Engineer: The target is a MerR-like DNA binding protein from Chitinophagaceae: MPAELITVSEYCIHYHTDRAFIDALEQNGLITLTLVEEERFIPYDQLEELEWYSRLHRDLELNLEGIDVVRNLLQKIKSMQDHIRELEARLTQLRY

The starting antibody Fv, with its heavy chain (HC) and light chain (LC) each numbered sequentially, is: VH: EVQLQQSGTVLARPGTSVKMSCKASGYIFTDFYMHWVKQRPGQGLEWIGSINPKNGYTNYKQKFKGKAKLTAVTSASTAYMEVNSLTNEDSAVYYCTRDGFELTILYWGQGTLVTVSA VL: DIQMTQTTSSLSASLGDRVTIGCRASQDVLFLLNWYQQKPDGAVRLLIYYASILQSGVPSRFSGSGSGTHFSLTISNLEQEDIGTYFCHQDFSDPPTFGSGTKLEIK

Predicted structure:
Amino acid sequence: MPAELITVSEYCIHYHTDRAFIDALEQNGLITLTLVEEERFIPYDQLEELEWYSRLHRDLELNLEGIDVVRNLLQKIKSMQDHIRELEARLTQLRY
Amino acid sequence: EVQLQQSGTVLARPGTSVKMSCKASGYIFTDFYMHWVKQRPGQGLEWIGSINPKNGYTNYKQKFKGKAKLTAVTSASTAYMEVNSLTNEDSAVYYCTRDGFELTILYWGQGTLVTVSA
Amino acid sequence: DIQMTQTTSSLSASLGDRVTIGCRASQDVLFLLNWYQQKPDGAVRLLIYYASILQSGVPSRFSGSGSGTHFSLTISNLEQEDIGTYFCHQDFSDPPTFGSGTKLEIK
């Protein structure tokens, strides 16, 4: 099954993360939790992003607003790099 | 779990071509660029280029334009790199990589050793 | 292109030592500098990202510091498993570039 899950509790213990932080991320739409039998789970396909947010919070001491700003700015940089790469690829195709 | 499984060691003669593969698993192949990195013995790592598997668009570092060709087969979740007109300078280990979080490399293939001998 | 310079190509140290590996960027890359470890068998893993953030599963004896153009990786209490080659990396400006590497050997 592609959608494997981990409980919020297990994640918090493994990554030393406050449950209140996970709740704040969900409330602000930065992650989406899956409800199974009244237990909240984190889908495996969100674990990379969640660990990233947790590291920004713990290691760079960013609050939720700071995490959102950093996420948006870095995503803009990556998007601009990707767009430049695709434009360069199109130019190469036109020469051939 | 994300895995990048690369094809095996290649022994090649100068002037020929080699095509190596990188099979991806554990994530949605079309959601991420695939990058290729070269490492000559005793030298550092050098970015070759990238491919967007969703549309097949490629980008190359200038020195590798015309030398390397990146392709992807989305139905097989596999990226390929072909290196043509082989010389001793092309003897290296070649890695495929997938991006991690913004501006990082998180996943590396095990490397493909290419040896070009006269 | 941003040139990444690791002036020390190899380093020999004893178990338990503290070692520091430097990296200089030819242009400002802010805090967006990563460190990778290549084991002797060729396997590569991420150690540090964004100059100072320790990747999951990496021992706490590893640390990173710096910003702008000057960065360092420090290994405290050197262990046998730390043998390998260490590379700095930036992807702030295209193309992505790596340092030439610092090979760490244990006496």

Analyst: All structures and binding effects here are computed predictions, not experimental measurements.

Engineer: What does HC Tyr33Asn + Tyr57Ile do, in CDR-H1 and CDR-H2?

Analyst: It is expected to hurt. Initially, HC Tyr33 rests against target Asp82 and HC Tyr57 against target Glu86. Losing both broad rings may weaken that packing, but the variant cannot be placed reliably, and neither substitution can be singled out.

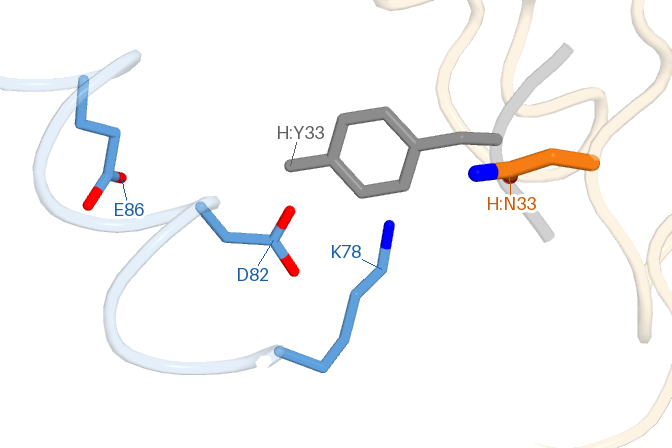
HC Tyr33Asn with target Lys78, Asp82 and Glu86; close-ups show old side chains in gray, new ones in orange and target residues in blue. Throughout, dashed lines are the polar contacts of just the one model drawn; the text counts only contacts that most of the models share.

Engineer: And HC Tyr33Asp + LC Asp91Ser, the latter in CDR-L3?

Analyst: Little change is expected, so the starting design stays. HC Asp33 trades packing on target Asp82 for a salt bridge to Lys78. LC Ser91 keeps the backbone hydrogen bond to target Gln81 but loses the salt bridge to Arg85. Gain and loss may cancel.

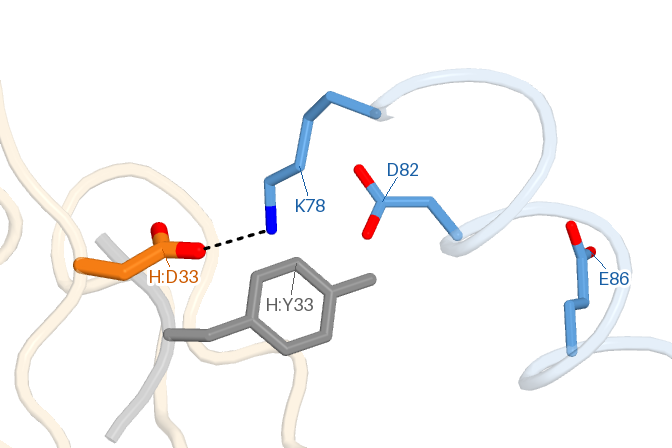
HC Tyr33Asp with target Lys78, Asp82 and Glu86.

Engineer: What about LC Ile53Leu + Asp91Asn + Asp94Leu?

Analyst: Together they are expected to hurt. LC Ile53, in CDR-L2, lies against target Arg55, Asp59 and Leu60, while both CDR-L3 aspartates pair with target Arg85. Removing both negative charges is a plausible cause, though no dependable structure emerges.

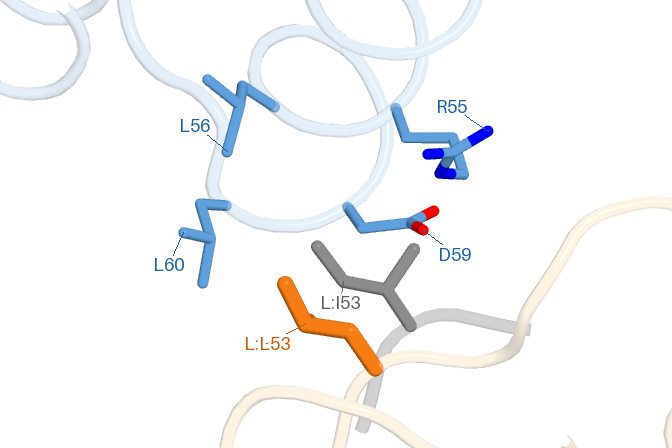
LC Ile53Leu with target Arg55, Leu56, Asp59 and Leu60.

Engineer: How does HC Asn52Arg fare in CDR-H2?

Analyst: That is expected to hurt. The asparagine has no lasting contact with the target, and the arginine variant's position is uncertain, so the contacts offer no explanation.

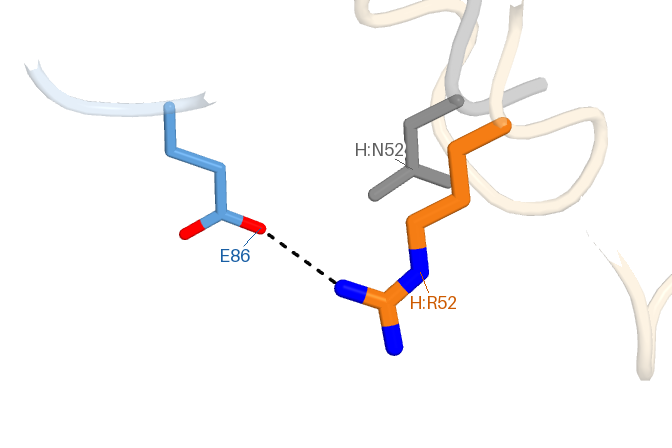
HC Asn52Arg with target Glu86.

Engineer: And HC Glu102Asp in CDR-H3?

Analyst: The shorter acid is expected to hurt. The glutamate lies against target Trp52, Leu74 and Gln75. Aspartate might reach them less well in this setting, but there is no trustworthy model to check.

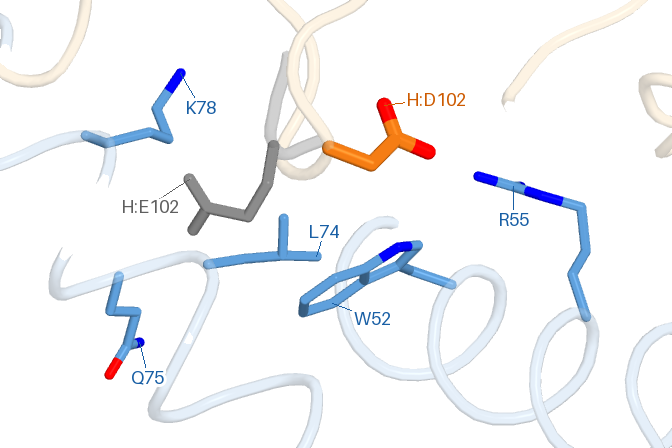
HC Glu102Asp with target Trp52, Arg55, Leu74, Gln75 and Lys78.

Engineer: What comes of LC Tyr49Glu + Pro96Gln, in the framework and CDR-L3?

Analyst: This pair is expected to help and becomes the best design so far. LC position 49 exchanges packing on target Trp52 for a salt bridge to Arg55. LC position 96 loses only a glancing contact with target Arg85. HC Glu102 also pairs with target Arg55 and hydrogen-bonds to Trp52, leaving Leu74 and Gln75. Surrounding that arginine with acids probably contributes, though neither substitution appears alone.

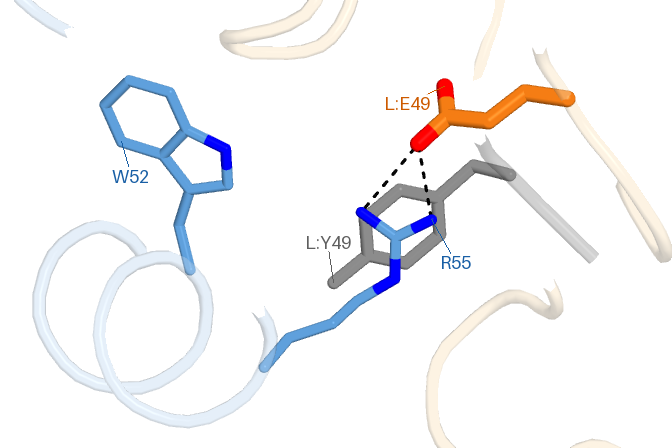
LC Tyr49Glu with target Trp52 and Arg55.

Engineer: On that design, what does HC Arg98Tyr + LC Ser56Thr + LC Asp94Glu do?

Analyst: It is expected to hurt badly. Beforehand, HC Arg98 in CDR-H3 pairs with target Glu48, LC Asp94 pairs with target Arg85, and LC Ser56 in CDR-L2 grazes target Glu51, Arg55 and Arg58. Tyrosine cannot replace the positive charge, but the new arrangement is unresolved and any of the three could matter.

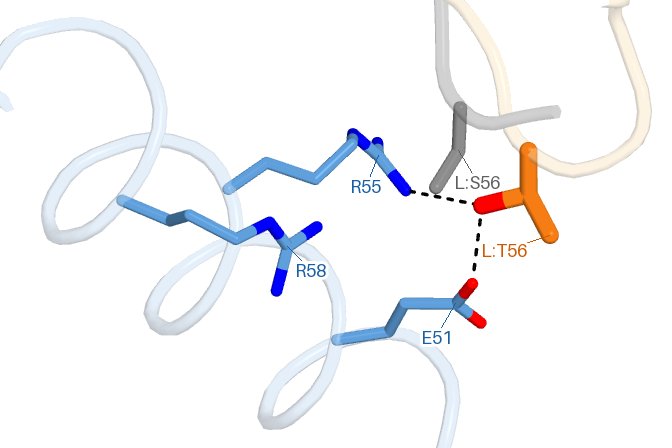
LC Ser56Thr with target Glu51, Arg55 and Arg58.

Engineer: What about HC Asn52Arg with this light chain?

Analyst: It is again expected to hurt. The asparagine now just brushes target Asp82, which could in principle attract an arginine, yet no convincing complex forms in the model.

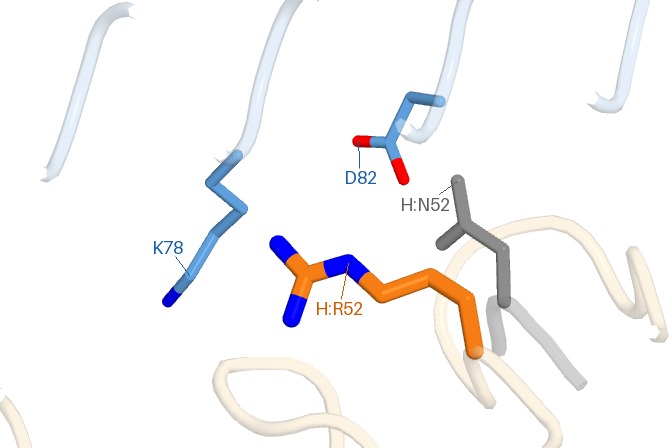
HC Asn52Arg with target Lys78 and Asp82.

Engineer: And LC Ser56Ala by itself?

Analyst: Removing that hydroxyl is expected to hurt greatly, and the binding position becomes uncertain. Serine may suit the charged surroundings of target Glu51, Arg55 and Arg58, but such faint contacts do not explain so large an effect.

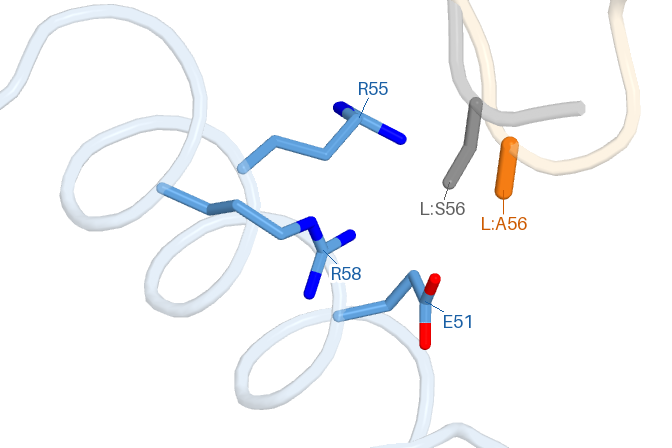
LC Ser56Ala with target Glu51, Arg55 and Arg58.

Engineer: What happens with HC Asp31Asn + Asn52Arg + Glu102Asp, across all three heavy-chain CDRs?

Analyst: The combination is expected to help, and it carries forward. HC Arg52 now packs against target Lys78 and Asp82 and forms a salt bridge with the latter, which HC Asn55 and Tyr57 also engage. HC Asn31 loses a backbone hydrogen bond to target Lys78. HC Asp102 stays against target Trp52 but gives up its hydrogen bond there and its salt bridge to Arg55. Two of these substitutions were unfavorable alone in earlier designs, so their value seems to depend on context.

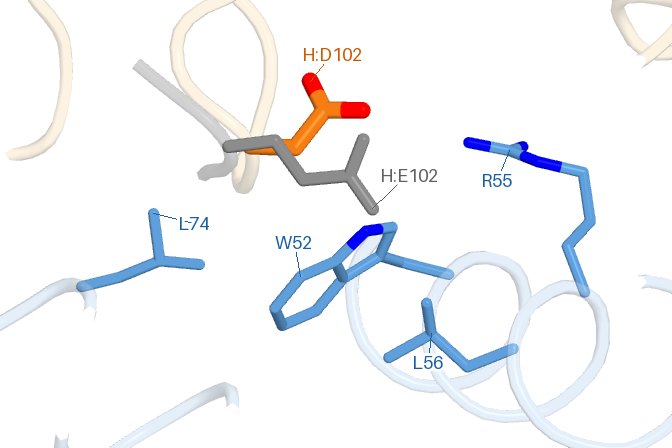
HC Glu102Asp with target Trp52, Arg55, Leu56 and Leu74.

Engineer: From there, what does HC Gly26Leu do in CDR-H1?

Analyst: It is expected to hurt severely. Neither residue holds a contact with the target, and HC Tyr33 and Ser50 even gain contacts with target Arg85, so the interface does not explain it. The loop may need a backbone shape that glycine adopts most easily.

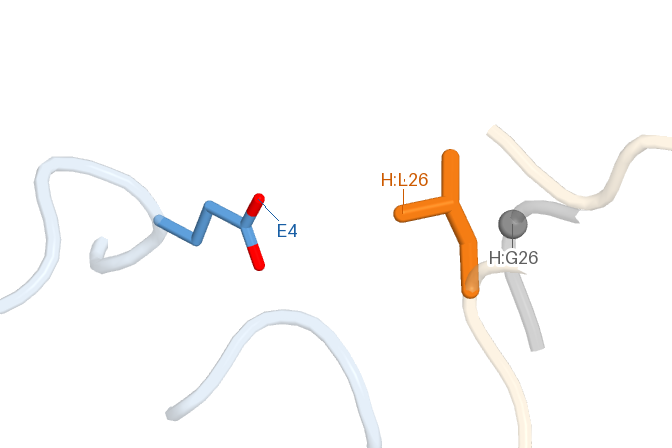
HC Gly26Leu with target Glu4.

Engineer: And HC Gly26Ser + Arg98Lys?

Analyst: This step is also expected to hurt a great deal. Lysine keeps the salt bridge to target Glu48, and position 26 stays out of contact, though LC Ser56 loses a hydrogen bond to target Glu51. The result fits a need for glycine, but the lysine could contribute.

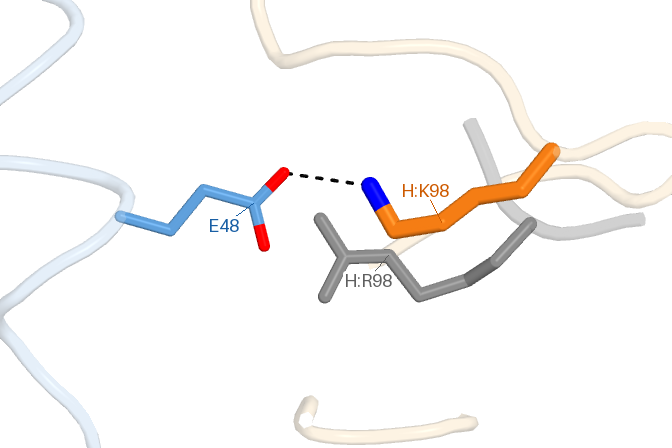
HC Arg98Lys with target Glu48.

Engineer: How about HC Leu103Pro in CDR-H3?

Analyst: Proline is expected to hurt substantially. The leucine nestles against target Leu74 and Lys78. Proline offers less hydrophobic reach and constrains the backbone, either of which might explain why no reliable arrangement is found.

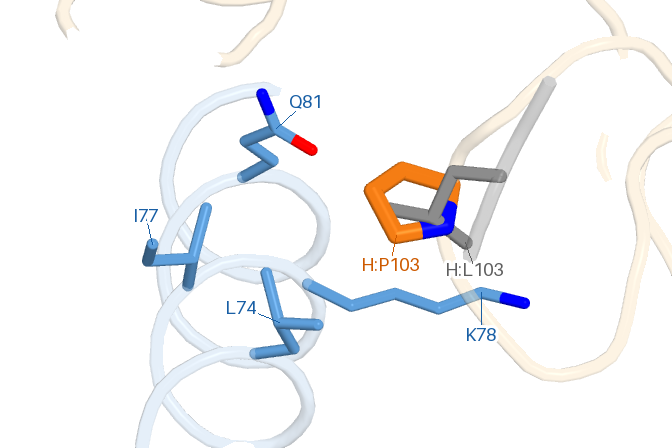
HC Leu103Pro with target Leu74, Ile77, Lys78 and Gln81.

Engineer: What does HC Arg52Gln do?

Analyst: It is expected to hurt. The arginine's packing and salt bridge give way to light contact with target Gln81, Asp82 and Arg85, and HC Asn55 and Tyr57 let go of target Asp82. In this design, the long, positive side chain appears to hold that cluster together.

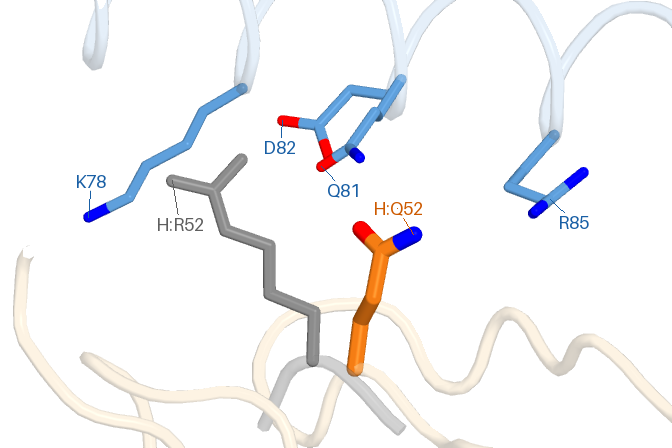
HC Arg52Gln with target Lys78, Gln81, Asp82 and Arg85.

Engineer: And HC Tyr33Asp on its own?

Analyst: Here it is expected to help, giving a new best design so far. The tyrosine's packing on target Lys78 and hydrogen bond to Gln81 disappear, and the aspartate only skims target Arg85. However, HC Arg52 gains hydrogen bonds to target Gln81 and the Lys78 backbone. The small acid may give the arginine room and offset its charge, which now sits near target Arg85. The gain comes despite HC Asp102 easing off target Trp52 and LC Ser56 losing its hydrogen bond to target Glu51.

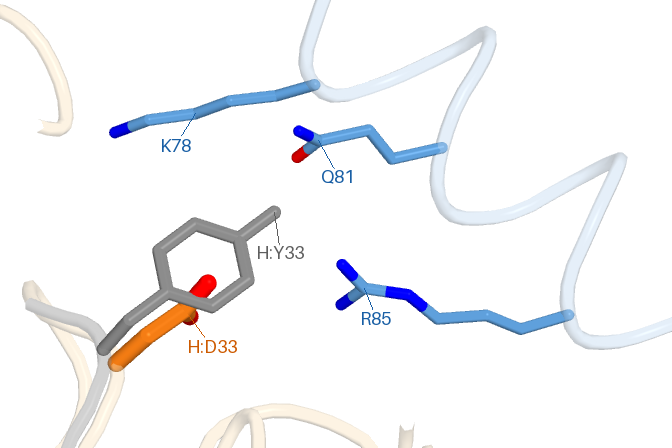
HC Tyr33Asp with target Lys78, Gln81 and Arg85.

Engineer: With that in place, what about HC Arg98Thr?

Analyst: Threonine is expected to hurt. Short and neutral, it makes no steady contact where arginine pairs with target Glu48, which suggests that salt bridge is useful.

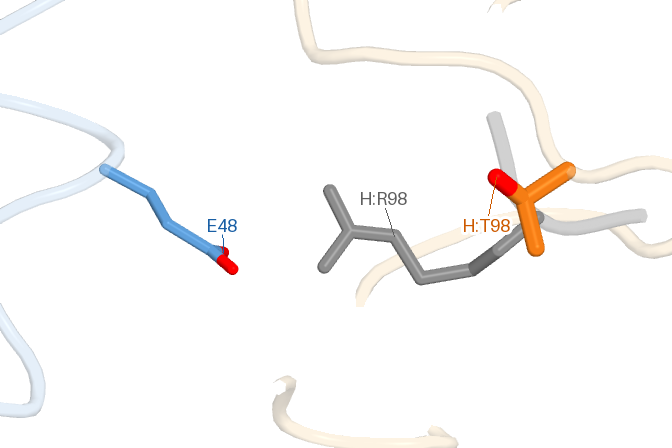
HC Arg98Thr with target Glu48.

Engineer: And HC Asp102Leu?

Analyst: It is expected to hurt sharply. The aspartate only grazes target Trp52 and Leu74, whereas leucine packs against target Trp52, Arg71 and Gln75. But the antibody shifts, and HC Arg52 loses its hold on target Lys78 and its hydrogen bond to Gln81. The local packing seems to come at the cost of better contacts elsewhere.

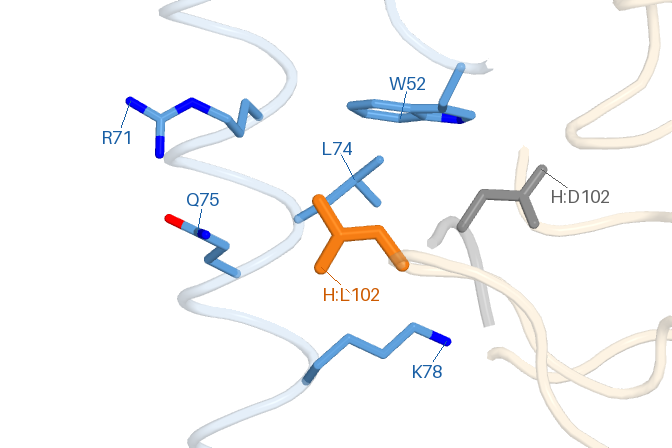
HC Asp102Leu with target Trp52, Arg71, Leu74, Gln75 and Lys78.

Engineer: What about HC Arg52Asn + Tyr57Ile + Leu106Glu?

Analyst: These are expected to hurt. The arginine's network shrinks to a hydrogen bond with target Asp82. HC Ile57 keeps packing on target Asp82 and Arg85 but misses Glu86. In CDR-H3, Glu106 replaces a light touch on target Glu48 with a nearby like charge. HC Asp33 gains a salt bridge to target Lys78 but sits near the negative Asp82, and LC Asp94 pairs with target Arg85. Those gains apparently fall short, and any of the three substitutions could be costly.

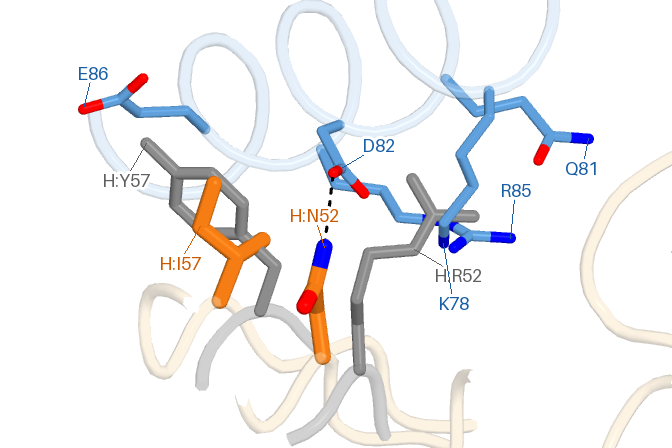
HC Arg52Asn + Tyr57Ile with target Lys78, Gln81, Asp82, Arg85 and Glu86.

Engineer: Which design comes out best overall?

Analyst: The one with HC Asp31Asn + Tyr33Asp + Asn52Arg + Glu102Asp and LC Tyr49Glu + Pro96Gln. It is predicted to bind far better than the start, with a confidently modelled interface.

Its sequence is: VH: EVQLQQSGTVLARPGTSVKMSCKASGYIFTNFDMHWVKQRPGQGLEWIGSIRPKNGYTNYKQKFKGKAKLTAVTSASTAYMEVNSLTNEDSAVYYCTRDGFDLTILYWGQGTLVTVSA VL: DIQMTQTTSSLSASLGDRVTIGCRASQDVLFLLNWYQQKPDGAVRLLIEYASILQSGVPSRFSGSGSGTHFSLTISNLEQEDIGTYFCHQDFSDPQTFGSGTKLEIK

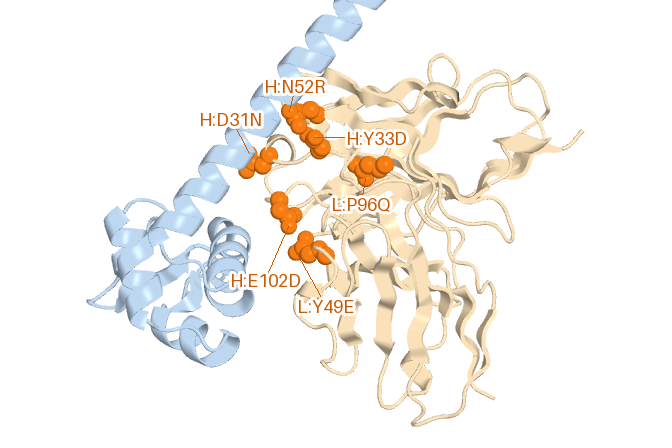
The whole final complex, with the target in pale blue, the binder in pale orange and side chains that differ from the start as orange spheres.

Engineer: So what does this target want from a binder?

Analyst: The predictions favor matched charges and packing across two helical patches. At target Lys78 to Glu86, they favor HC Arg52 paired with Asp82, once its surroundings suit it, and a small acid at HC 33. HC Asn55 adds a hydrogen bond, HC Tyr57 and Asn59 add packing, and hydrophobic HC Leu103 covers target Leu74 and Lys78.

At target Glu48 to Leu60, they favor HC Arg98 opposite Glu48 and an acid at LC 49 opposite Arg55, though the latter's benefit is seen only alongside LC Pro96Gln. Aromatic HC Phe101 rests on target Glu48, Glu49 and Trp52, LC Ile53 meets target Leu60, and the LC Leu54 backbone hydrogen-bonds to target Arg55.

They argue against replacing HC Gly26 or LC Ser56, putting proline at HC 103 or leucine at HC 102, and removing the charge of either HC Arg52 or Arg98. Combined substitutions also cast doubt on placing an acid beside target Glu48 or stripping the LC acids near target Arg85.